The target is the bacterial small ribosomal subunit protein uS10.

Target sequence: MEERIRIKLRSYDHKALDESVKKIIEAVKRTGGVVKGPIPLPTRRRVWVVIRSPHKFDQSKEHFEIREHKRLIDIVRYTPQTIEALMGVQLPAGVDVEIKTQ

Starting antibody Fv, with the heavy and light chains each numbered sequentially: VH: EVQLVQSGAEVKKPGASVKVSCKASGYNFTGRFVHWVRQAPGQGLEWIGGILAGLDIKFYRRKFQGRVTMTADTSTSTVYMELSSLRSEDTAVYYCARWPSNKIGAFAYWGQGTLVTVSS VL: DVQVTQSPSSLSASVGDRVTITCRSSQSLVYSDGTNFFSWYLHKPGKAPQLLIYEASNRASGVPDRFSGSGSGTDFTLTISSLQPEDFATYYCQQSLGKTYTFGQGTKVEIK

Predicted structure:
């Protein structure tokens, strides 16, 4: 039975997210590990409306949107060297990483 | 300064289980491996396995698969090794050990050892 | 599992002697970046093992210059250039490539 390591990355900054994914994949491959992915996951969107004027006759509204990008990486083959390399990867601020075994 | 402090000596009967603890300090425990190595009287060093603290990632030597369980408690920075179905051949000094991140695989830090004696 | 075999299993020597211990691995221990995942240890009764050499040839912190490691791939050598009284101990080689680790059977260095 093969155990896998699943890495889920999230960020509102897609450039930082993709750089982080690249660093993780390079660390795994450099240590002889095997990855599947990256798989883009559905983007989470949050939308709200801000009224620019407090007057009830002003119909001017602004719509604000924040998009949270997600990527999934499965490590299907790894060694302790692979894990130690992953623990040493420096990620930019604003990138969240969740690591689970399956 | 890295320290690994192990629990005290144990005497067990054949068929029992033993659980040895290893309390770590002086480094970032979460996300680092702690390994276990034993030496039976008159024998060489034998690697048992290792666990990554915080992510429950484990590597066991095949001969111990099914008898050994390693766990880590990040709130106390403590690793445990439990060996079940003990036999007289399991009488040994058990060490926890770790490598620094710049010397992966090279056990630079060792606990003081825990003597486990299995006798009827 | 990768097997490592030491030679000799024991030896007798006098203070000042040059001592050589060899270790052979059942498969190459050189990683893709050129690193040998191979180490040497010293072990005295009643004490924890002490790392001597890591990555085949690098002395660990605090290890005297008389200890040197050489070799690559499958064949490795530990040399003690001038044996001292504190060097009478059992020495172990160890491989650390892959998912499991193995130690050699040990070489006991005794005073003649």
């Amino acid at each position: 039975m093969e155990e896998r390591i699943r890495i889920k990355l999230r960020s509102y900054d897609h450039k930082a997210l993709d750089e982080s994914v690249k660093k993780i994949i390079e660390a795994v491959k450099r240590t002889g590990g095997v990855v599947k992915g990256p798989i883009p996951l559905p983007t989470r969107r949050r939308v709200w409306v801000v009224i620019r004027s407090p007057h009830k006759f002003d119909q001017s509204k602004e719509h604000f949107e924040i998009r949270e990008h997600k990527r999934l990486i499965d490590i299907v083959r790894y060694t302790p060297q692979t894990i130690e390399a992953l623990m040493g990867v420096q990620l930019p601020a604003g990138v969240d990483v969740e690591i689970k075994t399956q | 300064e890295v320290q690994l402090v192990q629990s005290g000596a144990e005497v067990k009967k054949p068929g029992a289980s033993v659980k040895v603890s290893c309390k770590a300090s002086g480094y970032n425990f979460t996300g680092r491996f702690v390994h276990w190595v034993r030496q039976a009287p008159g024998q060489g060093l034998e690697w048992i396995g290792g666990i990554l603290a915080g992510l429950d990632i484990k590597f066991y030597r095949r001969k111990f698969q099914g008898r050994v369980t390693m766990t880590a408690d990040t709130s106390t920075s403590t690793v445990y090794m439990e060996l079940s179905s003990l036999r007289s051949e399991d009488t040994a000094v058990y060490y926890c050990a770790r490598w620094p991140s710049n010397k992966i695989g090279a056990f630079a830090y060792w606990g003081q050892g825990t003597l486990v004696t299995v006798s009827s | 599992d990768v097997q490592v075999t030491q030679s000799p299993s024991s030896l007798s020597a006098s203070v000042g002697d040059r001592v050589t211990i060899t270790c052979r691995s059942s498969q190459s221990l050189v990683y893709s970046d050129g690193t040998n995942f191979f180490s040497w240890y010293l072990h005295k009764p009643g004490k924890a093992p002490q790392l001597l050499i890591y990555e085949a040839s690098n002395r660990a912190s605090g290890v005297p210059d008389r200890f040197s490691g050489s070799g690559s791939g499958t064949d490795f050598t530990l040399t003690i250039s001038s044996l001292q009284p504190e060097d009478f101990a059992t020495y172990y080689c160890q491989q650390s490539l892959g998912k499991t680790y193995t130690f050699g059977q040990g070489t006991k260095v005794e005073i003649k």

All structures and binding effects described here were predicted by computation, and none was measured in a laboratory.

The first design combined heavy R32L, heavy F59L and light Y101L, and it ranked about level with the starting antibody. At heavy 59, in CDR-H2, leucine lay against target Y78, T79 and P80, as phenylalanine had. At light 101, in CDR-L3, leucine likewise took over the tyrosine's contact with target P80. Heavy 32 gave up only a glancing contact with target E84 and M87. An aliphatic side chain could apparently stand in for either ring in this setting, but without a net gain the starting antibody remained the current lead.

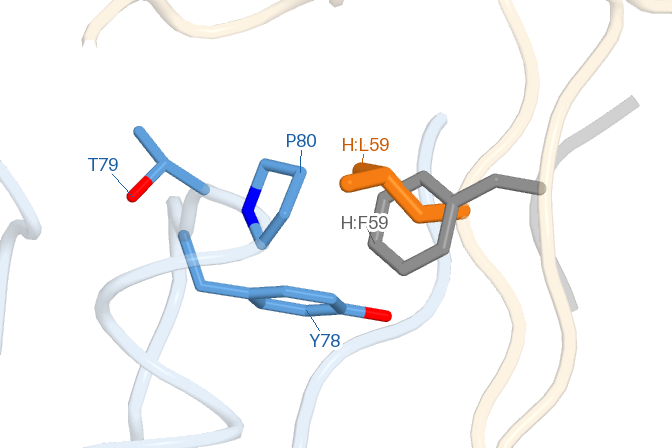
Heavy F59L beside target Y78, T79 and P80, with the old side chain in gray, the new one in orange and target residues in blue. In every panel, a dashed line is a polar contact in that particular model; the description keeps to bonds found in a majority of the models.

Heavy W99K was next paired with light L97K, and the calculation favored the pair. In CDR-H3, the tryptophan had rested against target P80 and E84 and formed a hydrogen bond to E84. Lysine let go of P80 but stayed alongside E84 and made a salt bridge with it. Light 97 lost a marginal contact with target Q81, while heavy L52 picked up target M87. Pairing a positive charge with the glutamate is a plausible source of the gain, although neither mutation was tested alone. Both were carried forward in the current lead.

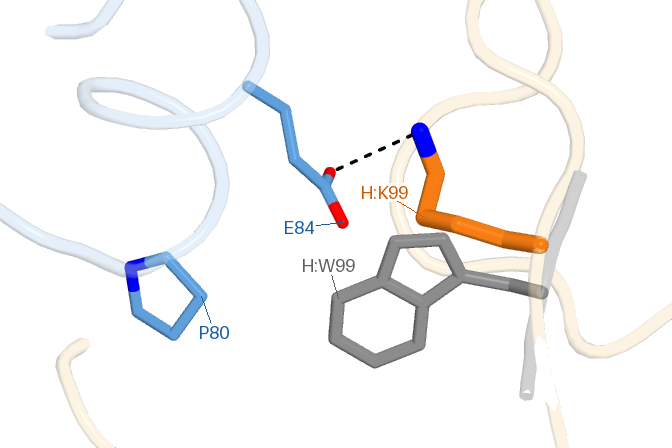
Heavy W99K with target P80 and E84.

A design carrying heavy D56T and light Y101R ranked far worse and was dropped. Light Y101 had sat against target P80, whereas arginine only grazed P80 and Q81. Heavy 56 went from no stable contact to brushing target T101, and heavy L52 lost target M87. A proline ring offers a nonpolar surface that probably suits a charged group poorly, though the heavy chain mutation may share the blame.

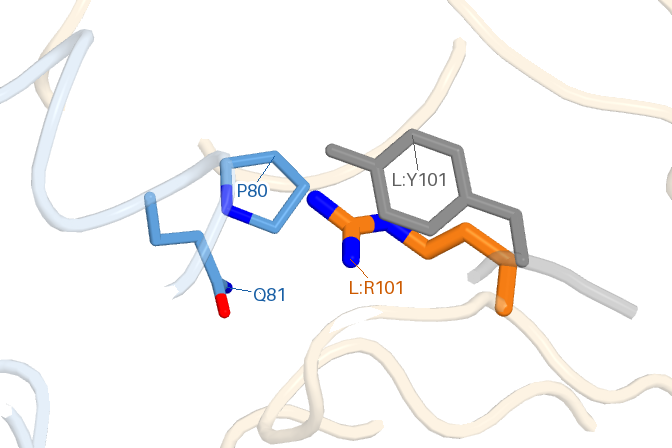
Light Y101R with target P80 and Q81.

Heavy F33S, light Y31D and light Y101K together were strongly disfavored. In the current lead, heavy F33 of CDR-H1 covered target P80, I83 and E84, light Y31 of CDR-L1 leaned on target T31 and hydrogen-bonded to its backbone, and light Y101 met target P80. The mutant could not be placed reliably on the target, so its contacts are unknown. Exchanging all these aromatic rings for small or charged side chains probably removed too much nonpolar surface at once. None of the mutations was kept.

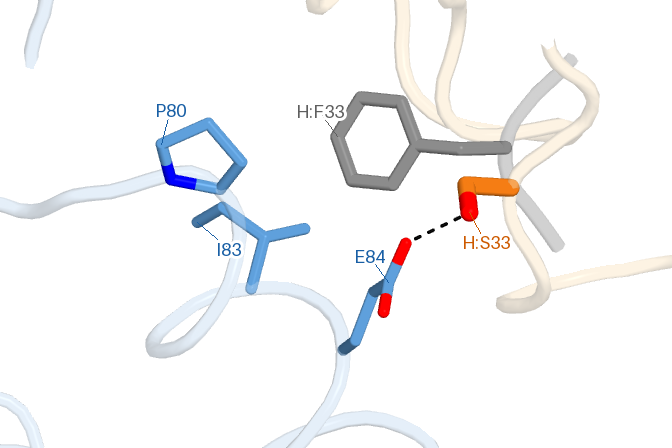
Heavy F33S with target P80, I83 and E84.

Heavy F33L, made alone, ranked better and became the current lead. Leucine contacted target P80, I83 and E84, just as phenylalanine had, and the salt bridge between heavy K99 and target E84 disappeared. Here the gain can be assigned to a single mutation, yet the contacts do not explain it. The smaller, more flexible side chain may simply have fitted the target helix more comfortably. The result also showed that a design could lose a salt bridge and still move up.

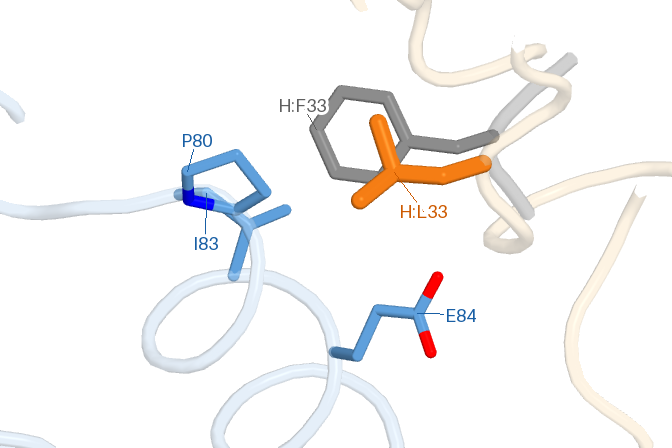
Heavy F33L with target P80, I83 and E84.

The combination of heavy G105L, light D33E and light Y101N left the ranking essentially unchanged. Heavy G105 had only skimmed target Q81, and leucine supplied a side chain that reached target E84. Light 33 stayed acidic and stayed against target R30. Asparagine at light 101 kept just a faint contact with target P80 and Q81. Elsewhere, heavy N102 gained contact with target G88, and light S96 traded its hydrogen bond to target Q81 for simple packing. Gains and losses may have cancelled, and the current lead stood.

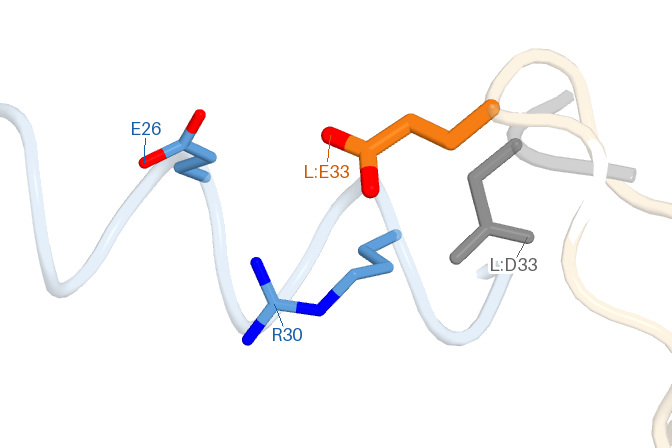
Light D33E with target E26 and R30.

With heavy L33Y, heavy G105A and light Y101A, the design ranked far below the current lead and was set aside. No trustworthy model of the complex emerged, so only the former contacts can guide an explanation. Tyrosine put a larger, hydroxyl-bearing ring where leucine had met target P80, I83 and E84, while alanine at light 101 removed most of a side chain that had covered P80. Either could have hurt, as could the methyl group added at heavy 105 near target Q81.

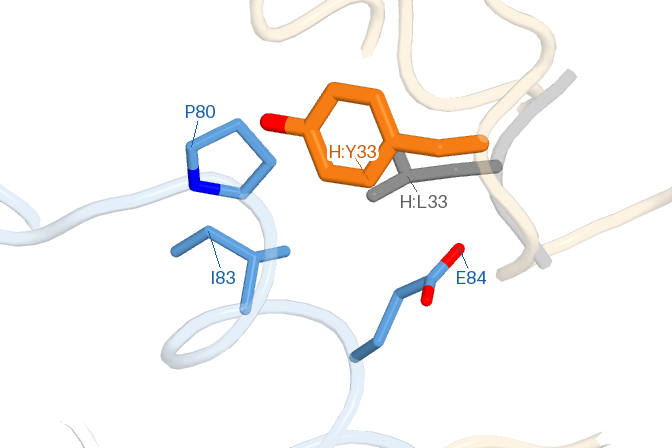
Heavy L33Y with target P80, I83 and E84.

Light Y31R with light Y101F was disfavored by the calculation. Phenylalanine preserved the contact with target P80, which makes light 31 the likelier cause. Tyrosine there had lain against target T31 and G32 and hydrogen-bonded to the T31 backbone. Arginine instead settled against target R30, bringing positive charges close together. Light D33 also lost R30, heavy I57 lost target I5, and heavy K99 lost a hydrogen bond to target Q81. A new backbone hydrogen bond from heavy L33 to target E84 evidently did not compensate, and the current lead was retained.

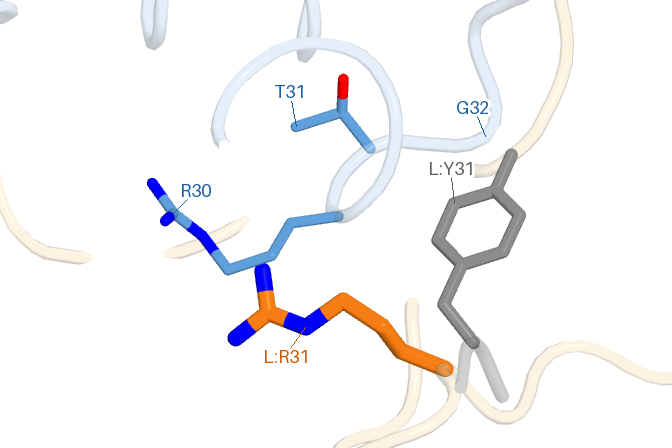
Light Y31R with target R30, T31 and G32.

Heavy K99W, light F37Q and light Y101I came next, and this design ranked better. Lysine had contacted target E84 and hydrogen-bonded to Q81, whereas the restored tryptophan spread its broad ring across P80, Q81 and E84. At light 37, glutamine replaced the phenylalanine's packing on target Q81 with a hydrogen bond, a natural pairing of amides. Isoleucine at light 101 made only slight contact with target P80, and light D33 lost target R30.

Around target E84, heavy R32 gained a salt bridge, heavy L33 donated a hydrogen bond from its backbone, and heavy N102 bonded to the glutamate's own backbone. Designs had now improved with heavy 99 changing in either direction, so its best residue may depend on its neighbors, or the accompanying mutations may have driven the gains. All three mutations entered the current lead.

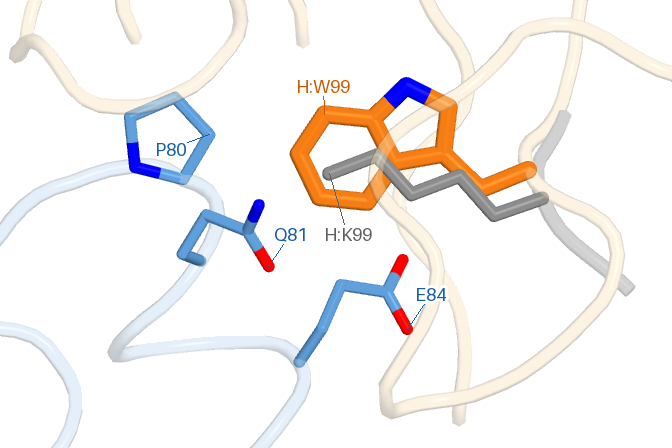
Heavy K99W with target P80, Q81 and E84.

The single mutation light F38L made no appreciable difference to the ranking and was not adopted. Although this CDR-L1 position directly follows light Q37, neither phenylalanine nor leucine held a lasting contact with the target. A residue can belong to a binding loop without being part of the interface.

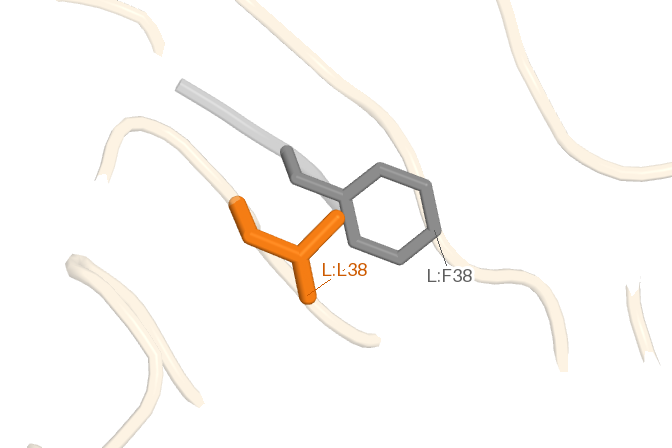
Light F38L, with no target residue near enough to be drawn.

Heavy L33V with heavy W99F also ranked about even with the current lead. Both smaller side chains withdrew from target P80. Valine kept target I83 and E84, including the backbone hydrogen bond, and phenylalanine kept target Q81 and E84. Meanwhile heavy H35 came against P80, and heavy G105 and light Y31 formed hydrogen bonds to Q81. Neighboring residues seem to have made up for the lost bulk, and the current lead did not change.

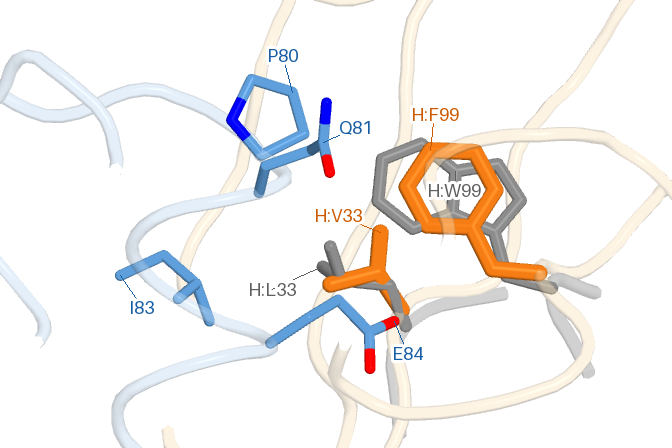
Heavy L33V and heavy W99F with target P80, Q81, I83 and E84.

Heavy N102R, in CDR-H3, was neither favored nor disfavored. Asparagine had hydrogen-bonded to both the backbone and the side chain of target E84, and had touched G88. Arginine replaced those bonds with a salt bridge to E84, kept G88 and extended to target M87. The exchange was apparently an even one, perhaps because taking charged groups out of water offsets much of their attraction. Asparagine was retained.

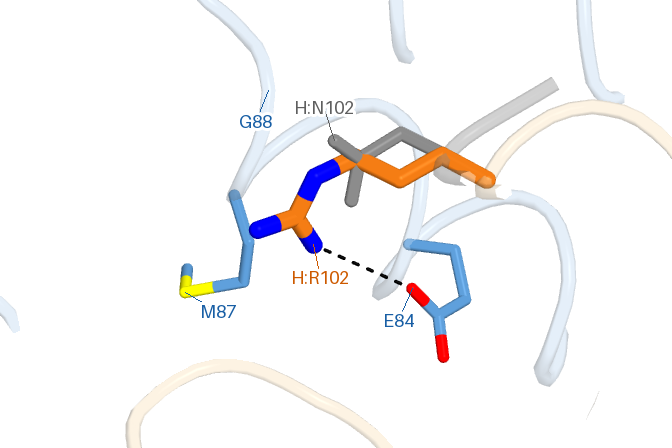
Heavy N102R with target E84, M87 and G88.

The calculation strongly disfavored the combination of heavy L33Y, heavy F59L and heavy N102L.

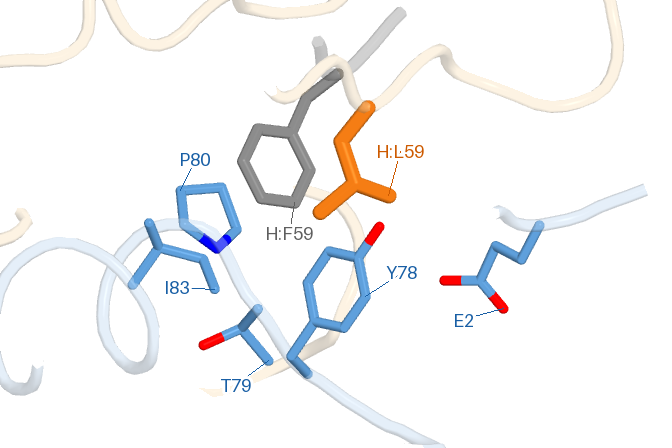
Heavy F59L with target E2, Y78, T79, P80 and I83.

Heavy T30V and heavy F59Y produced a design that ranked far worse, and both were discarded. Heavy F59 had spanned target Y78, T79, P80 and I83, but tyrosine held only P80. Heavy 30 lost a faint contact with target M87. Farther away, heavy N102 lost its hydrogen bonds to target E84, and heavy L55 left target I99. The added hydroxyl may have been hard to accommodate and shifted the antibody, although an effect of heavy T30V on its own loop cannot be excluded.

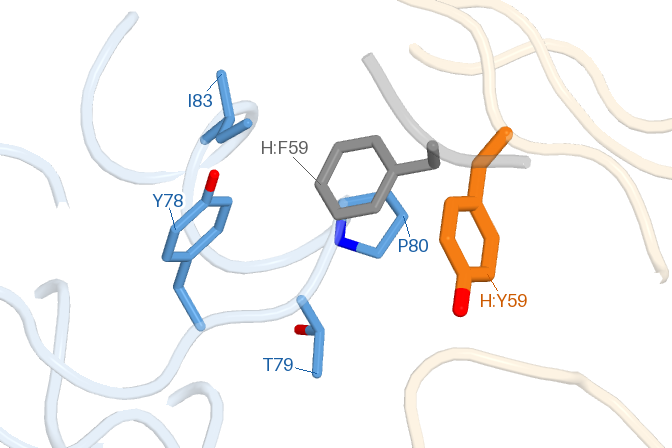
Heavy F59Y with target Y78, T79, P80 and I83.

Heavy L33I together with heavy N102Y ranked worse than the current lead. Isoleucine reproduced the leucine's contacts with target P80, I83 and E84. Tyrosine at heavy 102 lay against target E84 and A85 but gave up G88 and the asparagine's hydrogen bonds, and light S96 lost its backbone hydrogen bond to target Q81. The disfavored design containing heavy N102L had also lost the bonds from heavy 102, along with the heavy R32 salt bridge to E84 and the contact of heavy 59 with target I83, even though its heavy Y33 kept the leucine's contacts. In both cases, losing polar partners for E84 is a plausible cause.

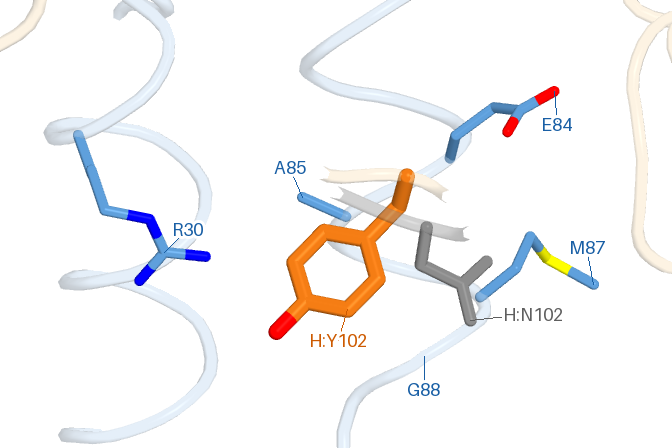
Heavy N102Y with target R30, E84, A85, M87 and G88.

The best design overall was the one formed by heavy K99W, light F37Q and light Y101I. It ranked far better than the starting antibody, and its interface was predicted with confidence. Because heavy 99 had returned to tryptophan, it differed from the start by heavy F33L and light F37Q, L97K and Y101I.

Its sequence: VH: EVQLVQSGAEVKKPGASVKVSCKASGYNFTGRLVHWVRQAPGQGLEWIGGILAGLDIKFYRRKFQGRVTMTADTSTSTVYMELSSLRSEDTAVYYCARWPSNKIGAFAYWGQGTLVTVSS VL: DVQVTQSPSSLSASVGDRVTITCRSSQSLVYSDGTNQFSWYLHKPGKAPQLLIYEASNRASGVPDRFSGSGSGTDFTLTISSLQPEDFATYYCQQSKGKTITFGQGTKVEIK

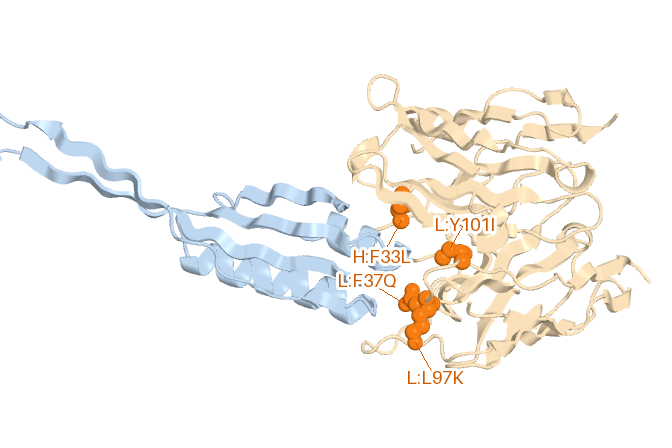
The whole final complex, with the target in pale blue, the antibody in pale orange and side chains that differ from the start as orange spheres.

Against this target, the predictions favored nonpolar cover for the helix surface at P80, I83 and M87, together with polar partners for Q81 and E84. The heavy chain supplied most of the cover. Leucine was preferred to phenylalanine at heavy 33, heavy F59 spanned target Y78 to P80 and I83, and heavy W99 lay across P80, Q81 and E84, although other residues were tolerated there. Heavy L52, L55 and I57 extended the hydrophobic patch to target M87 and the strand residues I5, I99 and T101.

Target E84 was served by heavy R32, the backbone of heavy 33 and a hydrogen bond donor at heavy 102, either asparagine or arginine. Target Q81 was met by light Q37 and S96, with light Y31 packed between it and target T31.

The changes to avoid are less certain, since each came with other mutations. The predictions disfavored designs with serine or tyrosine at heavy 33, tyrosine at heavy 59, leucine or tyrosine at heavy 102, a charged residue at light 31, or a positive charge or alanine at light 101.